# Substitutions in a nanobody against a DUF2508 family protein

The target is a DUF2508 family protein, possibly just one domain of it: MESLKQHLTKEGEEILEVIEEIKLKLEDARKKFDQATDDTLIDCYIYEMNALYKKYEYFLKMAKEIGLIAMGYEKIS

The starting binder is a nanobody (VHH): EVQLVESGGGVVQPGGSLRLSCVASRIDISNDLMAWYRQTPGNQRDWLATILVGNMKMYADSVKGRFTVSRDNAKNTVYLQMNSLRPEDTALYYCRDKDRGYWGQGTLVTVSS

Predicted starting complex, target first:
């Protein structure tokens, strides 16, 4: 009785890489916000963080859908 | 017409609390970047707080720890809870939808001993 090996697809790996890149950009934008004293610059970082959160939510949804599909035959159920 | 309407302003003693509301009509603000500002005569509007998509919240240093922004999407409303109020918090307070560019008309907060 052989179990199927569990693998992330190439597409799934690429999506997870994008998610990690977004997290790093959010960290960077937050640090720059914390240091900014100019109102216009503060506003720019707030807009940047908001856009990154929207992208994060989108790619997280995609990763869950692909991860569930990729793991379907490795689960004991 | 599209409107943002602030309410909840008033006169309060130092150390007191107020909760401001910003109700939107004709637009759905559930996923919008919403912010609070205040203005004293002769000055530009000062940014206070922003609530982002996903309910992440950012605050100006002058109000951090005292003010809390939140939203109730079922009521199409954003709130500013203001605690530990000081005389320097006296101002006209504005709600803004930063995605669409709308401003409310403002609600006056007076903190006086």
């Amino acid at each position: 009785m052989e179990s199927l090996k569990q693998h992330l697809t190439k597409e799934g790996e690429e999506i997870l890489e994008v998610i990690e890149e977004i997290k790093l950009k959010l960290e960077d934008a937050r640090k720059k916000f914390d240091q900014a004293t100019d109102d216009t610059l503060i506003d720019c970082y707030i807009y940047e963080m908001n856009a990154l959160y929207k992208k994060y939510e989108y790619f997280l949804k995609m990763a869950k859908e692909i991860g569930l599909i990729a793991m379907g035959y490795e689960k004991i159920s | 017409e599209v409107q943002l309407v602030e309410s909840g302003g008033g006169v309060v003693q130092p150390g007191g609390s107020l909760r401001l509301s910003c109700v939107a009509s004709r637009i759905d603000i559930s996923n919008d970047l919403m912010a609070w500002y205040r203005q004293t005569p002769g000055n530009q509007r000062d940014w206070l707080a922003t609530i982002l998509v996903g309910n992440m919240k950012m605050y100006a240093d002058s109000v951090k720890g005292r003010f809390t922004v939140s939203r109730d999407n079922a009521k199409n409303t954003v709130y500013l809870q203001m605690n530990s109020l000081r005389p320097e918090d006296t101002a006209l307070y504005y709600c803004r939808d930063k995605d669409r560019g709308y401003w409310g008309q403002g609600t006056l907060v007076t903190v006086s001993s």

Residues are numbered sequentially along each chain, without an antibody numbering scheme. The site is mostly helical. The target's Phe33, Ile42, Ile46, Tyr47, Met49 and Tyr53 offer nonpolar surface, with Arg30, Asp43, Asn50, Lys54 and Glu57 providing polar groups. The nanobody meets it with Leu33 in CDR1, framework Trp47, much of CDR2, and Lys98 in CDR3.

All structures and binding effects here are computed estimates, and none has been measured. Each trial is compared with the parent sequence, meaning the best design up to that point.

## Trial 1: Lys98Leu

The binder with Lys98Leu is a weaker predicted hit than the parent sequence. In the parent, this CDR3 lysine forms a salt bridge with the target's Asp43, lies against Tyr47 and hydrogen-bonds to it through the backbone. Leucine cannot pair with a carboxylate, which may be why the variant has no reliable binding mode.

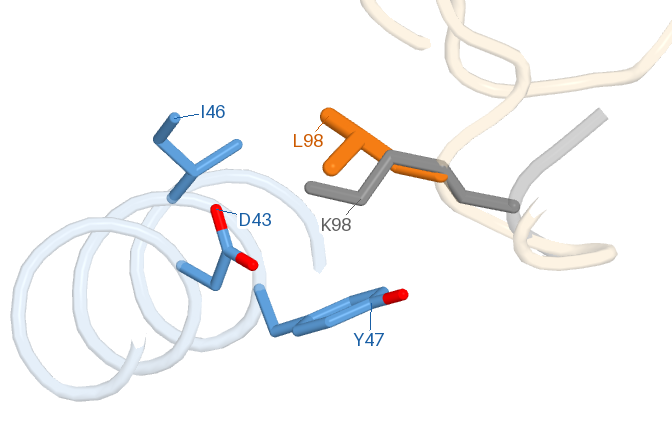
Lys98Leu beside the target's Asp43, Ile46 and Tyr47, with the old side chain gray, the new one orange and target residues blue. In every panel, a dashed line is a polar contact in that particular model; only those that persist from model to model count as bonds in the text.

## Trial 2: Gly54Leu

With Gly54Leu, the binder is expected to bind more strongly. The CDR2 glycine only grazes the target's Glu57, whereas leucine rests against Tyr53, Tyr56 and Glu57. Covering this aromatic surface probably explains the gain. Elsewhere, binder Met58 picks up Ile46, Met56 loses Arg30, and Lys98 loses its backbone hydrogen bond. Leu54 joins the parent sequence.

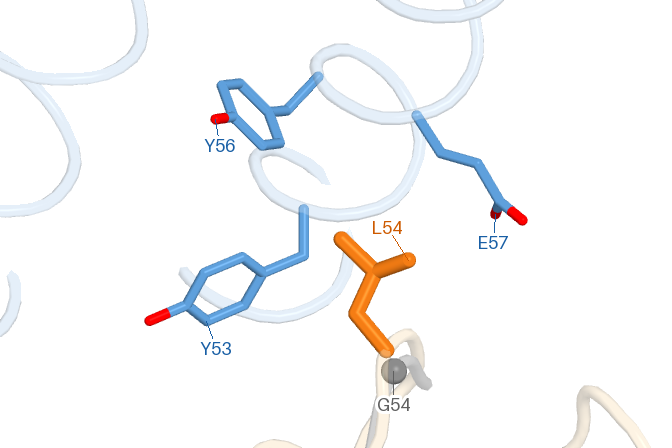
Gly54Leu with the target's Tyr53, Tyr56 and Glu57.

## Trial 3: Leu33Ile and Tyr59Phe

For predicted binding, Leu33Ile with Tyr59Phe is strongly detrimental. Binder Leu33 sits against the target's Tyr47 and Asn50, while Tyr59 in CDR2 hardly reaches Phe33. The variant yields no dependable complex. Moving the branch point at the better-packed position is the likelier cause, but the two effects cannot be separated.

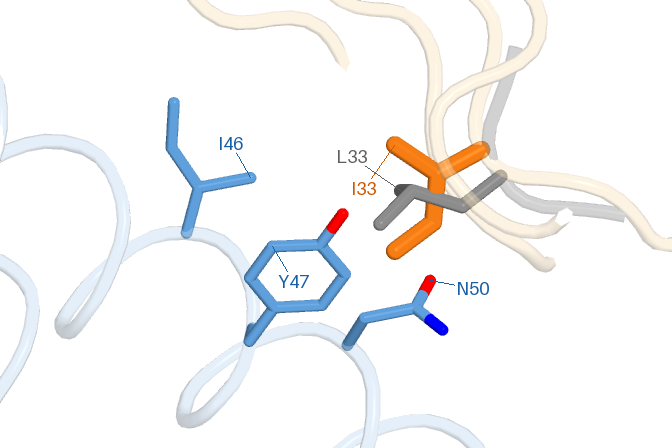
Leu33Ile with the target's Ile46, Tyr47 and Asn50.

## Trial 4: Leu52Ile and Leu54Ile

With Leu52Ile and Leu54Ile, modelled binding deteriorates sharply. In the parent's CDR2, Leu52 covers the target's Met49, Asn50 and Tyr53, and Leu54 covers Tyr53, Tyr56 and Glu57. The variant cannot be placed with confidence. Isoleucine is as large and greasy as leucine but branches nearer the backbone, so shape seems to matter at one or both positions.

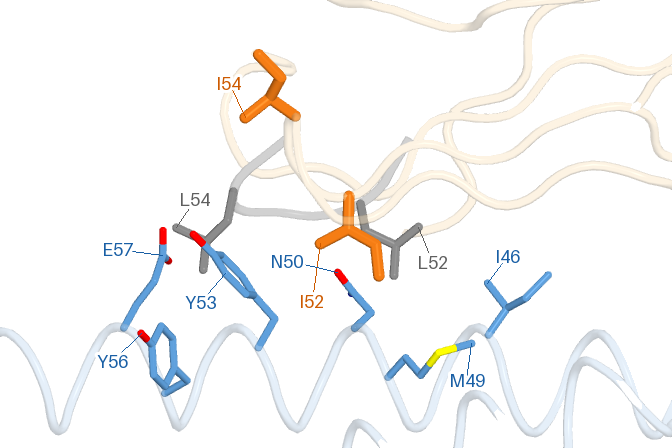
Leu52Ile and Leu54Ile with the target's Met49, Asn50, Tyr53, Tyr56 and Glu57.

## Trial 5: Leu54Thr

The Leu54Thr binder is a much weaker predicted hit, and its placement is uncertain. Threonine is shorter and more polar than the leucine that spans the target's Tyr53, Tyr56 and Glu57. Lost packing may not be the whole story, since glycine supported a complex here. Threonine's beta branch might also disfavor the loop's conformation.

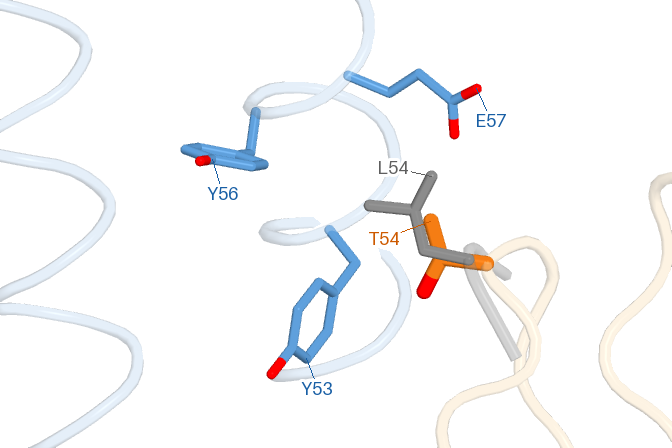
Leu54Thr with the target's Tyr53, Tyr56 and Glu57.

## Trial 6: Leu52Ile

Given Leu52Ile alone, the binder is expected to bind less strongly. Isoleucine keeps leucine's contacts with the target's Met49, Asn50 and Tyr53, and binder Lys98 regains its backbone hydrogen bond to Tyr47, so the contacts do not explain the drop. The larger loss in trial 4 suggests that Ile54 added a cost there.

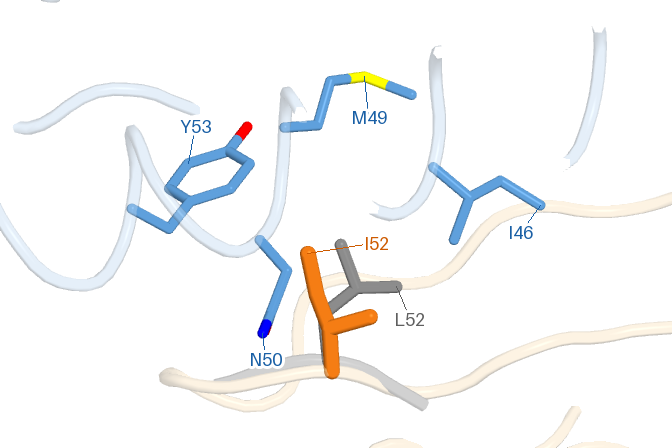
Leu52Ile with the target's Ile46, Met49, Asn50 and Tyr53.

## Trial 7: Met58Leu and Tyr59Trp

As far as computed binding goes, Met58Leu with Tyr59Trp is roughly neutral. Leucine keeps the CDR2 methionine's contacts with the target's Phe33, Ile46 and Met49, and adds Arg30. Tryptophan, like tyrosine, only brushes Phe33. Both positions appear to have some tolerance, and the parent sequence stays unchanged.

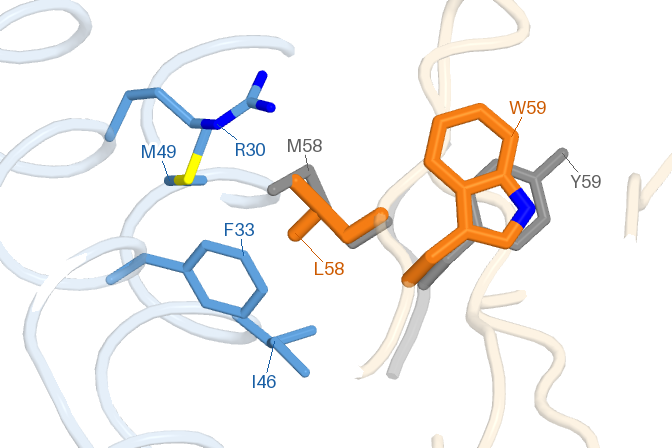
Met58Leu and Tyr59Trp with the target's Arg30, Phe33, Ile46 and Met49.

## Trial 8: Leu33Gly

With Leu33Gly, predicted binding falls steeply. Glycine removes the side chain that lies against the target's Tyr47 and Asn50, and no convincing complex emerges. An empty space at the interface and a looser CDR1 could both contribute.

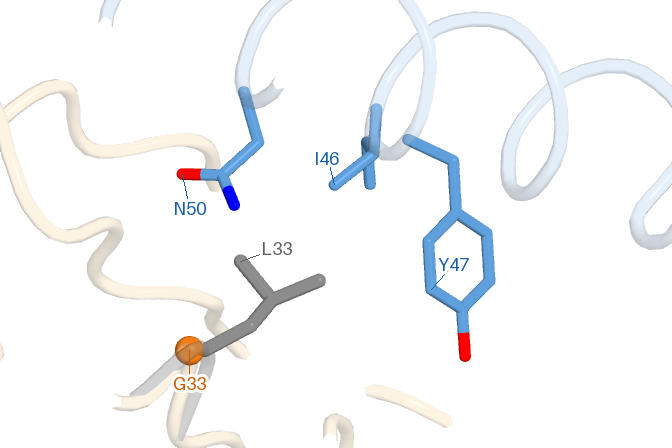
Leu33Gly, laid onto the earlier design's pose, with the target's Ile46, Tyr47 and Asn50.

## Trial 9: Lys98Leu

Now in the Leu54 background, Lys98Leu gives a far weaker predicted hit. The parent's lysine still pairs with the target's Asp43 and leans on Tyr47, and leucine again leaves the binding mode unresolved. The added CDR2 packing apparently cannot make up for losing this lysine.

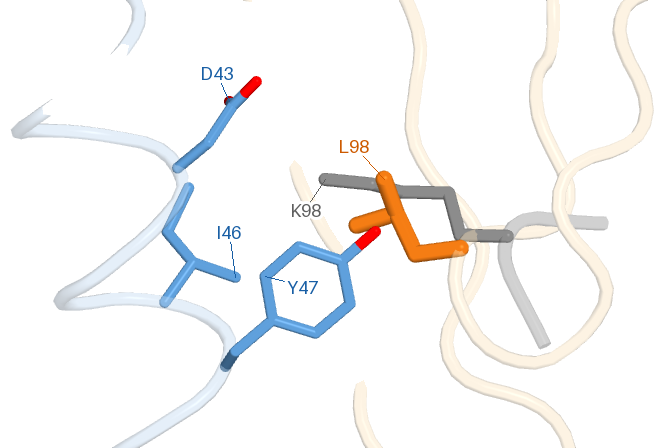
Lys98Leu with the target's Asp43, Ile46 and Tyr47.

## Trial 10: Met56Gln

If the binder carries Met56Gln, it is predicted to bind more strongly. The CDR2 methionine simply packs against the target's Tyr53. Glutamine keeps that contact and adds a hydrogen bond to the same tyrosine, a plausible source of the gain. Binder Val53 also gains packing against Asn50. Gln56 is carried forward.

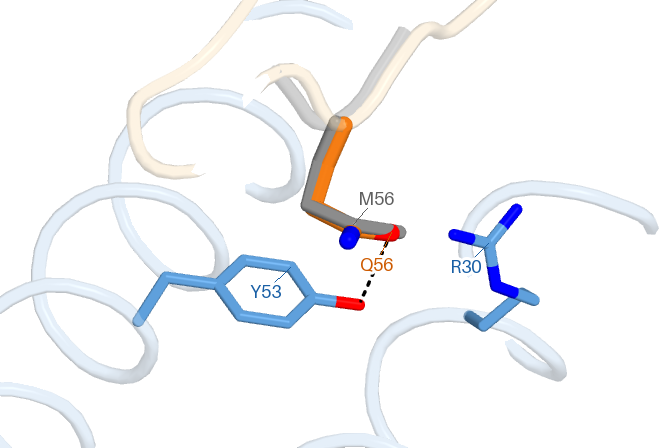
Met56Gln with the target's Arg30 and Tyr53.

## Trial 11: Leu52Ile, Leu54Phe and Tyr59Arg

Together, Leu52Ile, Leu54Phe and Tyr59Arg are highly detrimental to modelled binding. Ile52 keeps the leucine's partners, Phe54 adds the target's Tyr56 and Lys75 to Tyr53 and Glu57, and Arg59 remains marginal at Phe33. Binder Lys57 gains a backbone hydrogen bond to Arg30, while Val53 loses its packing on Asn50.

These contacts do not account for such a large loss. Leu52Ile was unfavorable alone, but each substitution's share here is unknown.

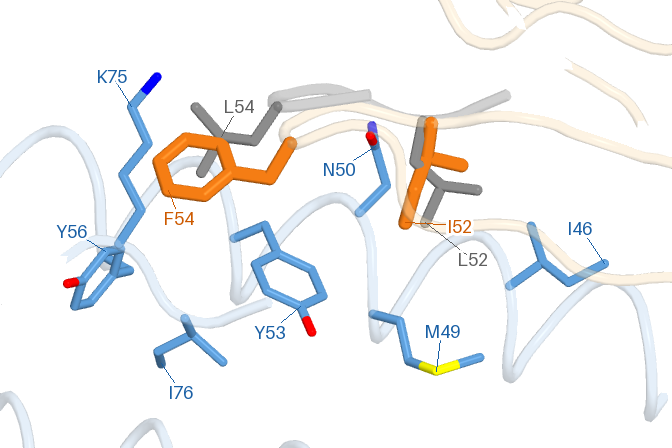
Leu54Phe and Leu52Ile with the target's Met49, Asn50, Tyr53, Tyr56 and Lys75.

## Trial 12: Leu52Tyr and Lys98Glu

With Leu52Tyr and Lys98Glu, computed binding deteriorates badly, and no trustworthy pose remains. Tyrosine may crowd the space Leu52 fills against the target's Met49, Asn50 and Tyr53. Glutamate would put a negative charge where lysine pairs with Asp43. Either could be enough.

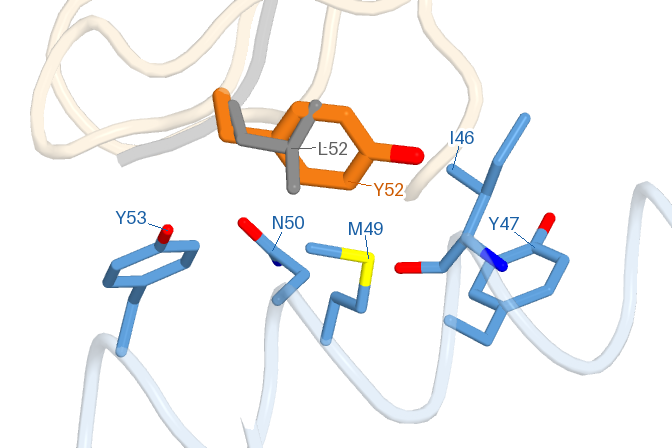
Leu52Tyr, laid onto the earlier design's pose, with the target's Met49, Asn50 and Tyr53.

## Trial 13: Lys98Arg

The binder with Lys98Arg is a much weaker predicted hit. Arginine retains the salt bridge to the target's Asp43 and the packing on Tyr47, adding a hydrogen bond to that tyrosine. Binder Leu54 also reaches Tyr56. Nothing in these contacts explains the loss, but positive charge alone seems insufficient at position 98.

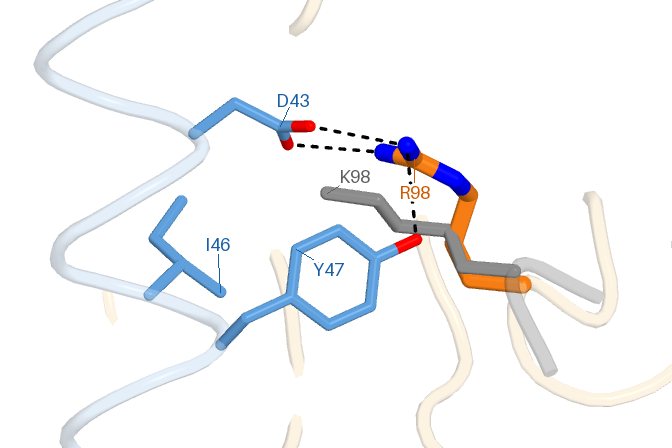
Lys98Arg with the target's Asp43, Ile46 and Tyr47.

## Trial 14: Asn31Ser, Gln56Ile and Tyr59His

With Asn31Ser, Gln56Ile and Tyr59His, the binder is expected to bind more strongly. Before and after, CDR1 position 31 just skims the target's Lys54, and position 59 just skims Phe33. Ile56 packs against Tyr53 but gives up glutamine's hydrogen bond, so that bond appears dispensable. Nonpolar contact with the ring might compensate, though no single substitution can be credited. All three enter the parent sequence.

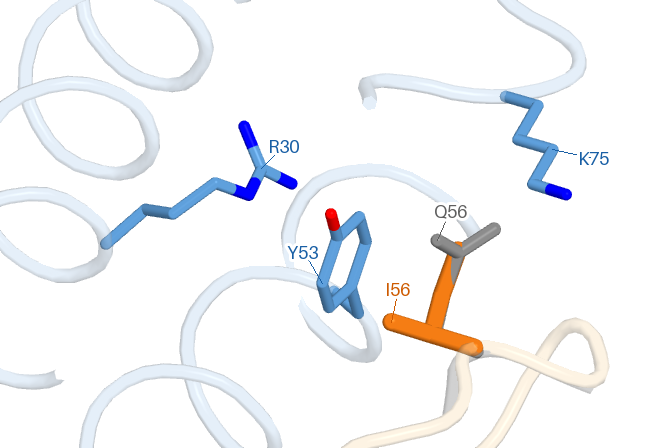
Gln56Ile with the target's Arg30, Tyr53 and Lys75.

## Trial 15: Leu33Ile and Leu54Thr

For predicted binding, Leu33Ile with Leu54Thr is severely detrimental. The parent's Leu33 contacts the target's Ile46, Tyr47 and Asn50, and its Leu54 contacts Tyr53 and Glu57. The variant has no well-defined binding mode. Leu54Thr alone caused a large loss earlier, so this says little about Ile33 itself.

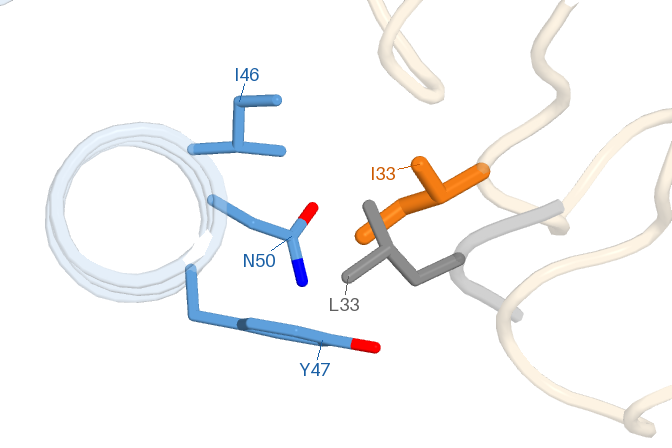
Leu33Ile with the target's Ile46, Tyr47 and Asn50.

## Trial 16: Leu33His

With Leu33His, modelled binding drops a long way, and the complex is again uncertain. Histidine puts a flat, polar ring where leucine nestles against the target's Ile46, Tyr47 and Asn50. Taken with the glycine result, this suggests the spot needs nonpolar bulk of a suitable shape.

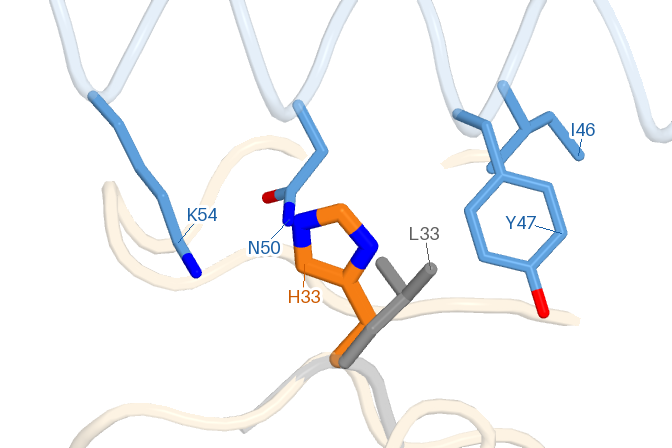
Leu33His, laid onto the earlier design's pose, with the target's Ile46, Tyr47, Asn50 and Lys54.

## Trial 17: Lys57Pro and Met58Arg

The binder with Lys57Pro and Met58Arg is a stronger predicted hit. Neither lysine nor proline at CDR2 position 57 makes lasting contact with the target. Arg58 keeps methionine's packing on the target's Phe33 and Met49, adds Arg30, and hydrogen-bonds to Tyr53. Its long chain may serve as methionine's does while supplying a polar tip, and proline may stiffen the backbone. Their contributions are not isolated, and both are kept.

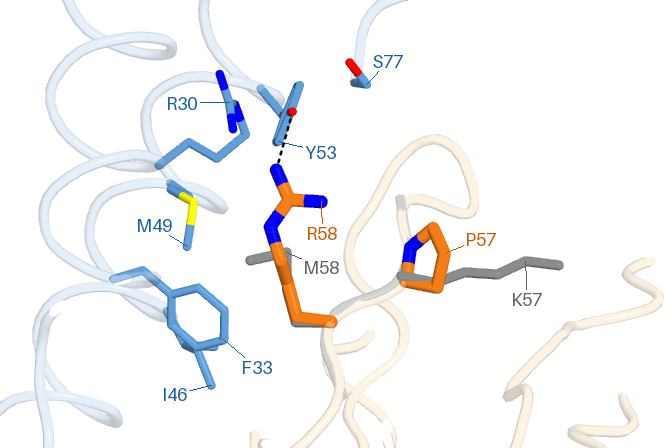
Met58Arg and Lys57Pro with the target's Arg30, Phe33, Met49 and Tyr53.

## The resulting design

The best design overall comes from trial 17: EVQLVESGGGVVQPGGSLRLSCVASRIDISSDLMAWYRQTPGNQRDWLATILVLNIPRHADSVKGRFTVSRDNAKNTVYLQMNSLRPEDTALYYCRDKDRGYWGQGTLVTVSS

It differs from the start by Asn31Ser, Gly54Leu, Met56Ile, Lys57Pro, Met58Arg and Tyr59His. Its predicted binding is far better, with a confidently modelled interface that also includes a salt bridge from framework Lys64 to the target's Asp34.

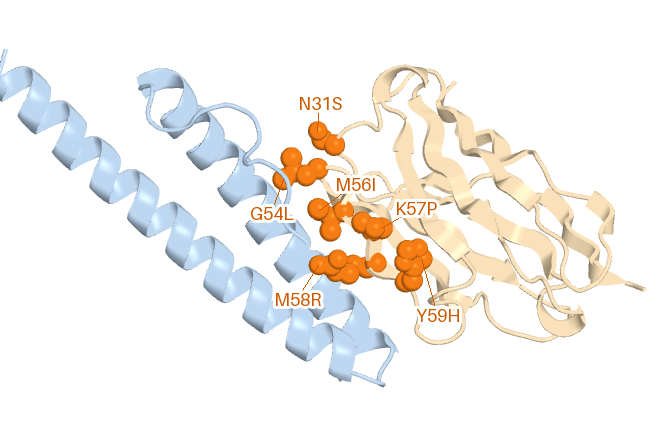
The whole final complex, with the target pale blue, the binder pale orange and side chains that differ from the start as orange spheres.

## What this target wants from a binder

The predictions favor close CDR2 packing around the target's Tyr53, with leucine at binder positions 52 and 54. Position 56 is more accommodating: glutamine improves on methionine, and isoleucine works in combination. At 58, arginine alongside Pro57 is favored, combining packing on Phe33 and Met49 with a hydrogen bond to Tyr53.

Outside CDR2, they favor Leu33 against the target's Ile46, Tyr47 and Asn50, and specifically lysine at 98 opposite Asp43. Binder Trp47, Thr50 and Val53 also carry the modelled interface but were never varied. Positions 31 and 59 are peripheral and show no clear preference.

The substitutions to avoid on these predictions are glycine or histidine at 33, isoleucine at 52, threonine at 54, and leucine or arginine at 98. Ile33, Tyr52, Ile54, Phe54 and Glu98 are suspect too, though they appear only in combinations. Even a conservative swap that keeps or adds contacts can weaken predicted binding at this site.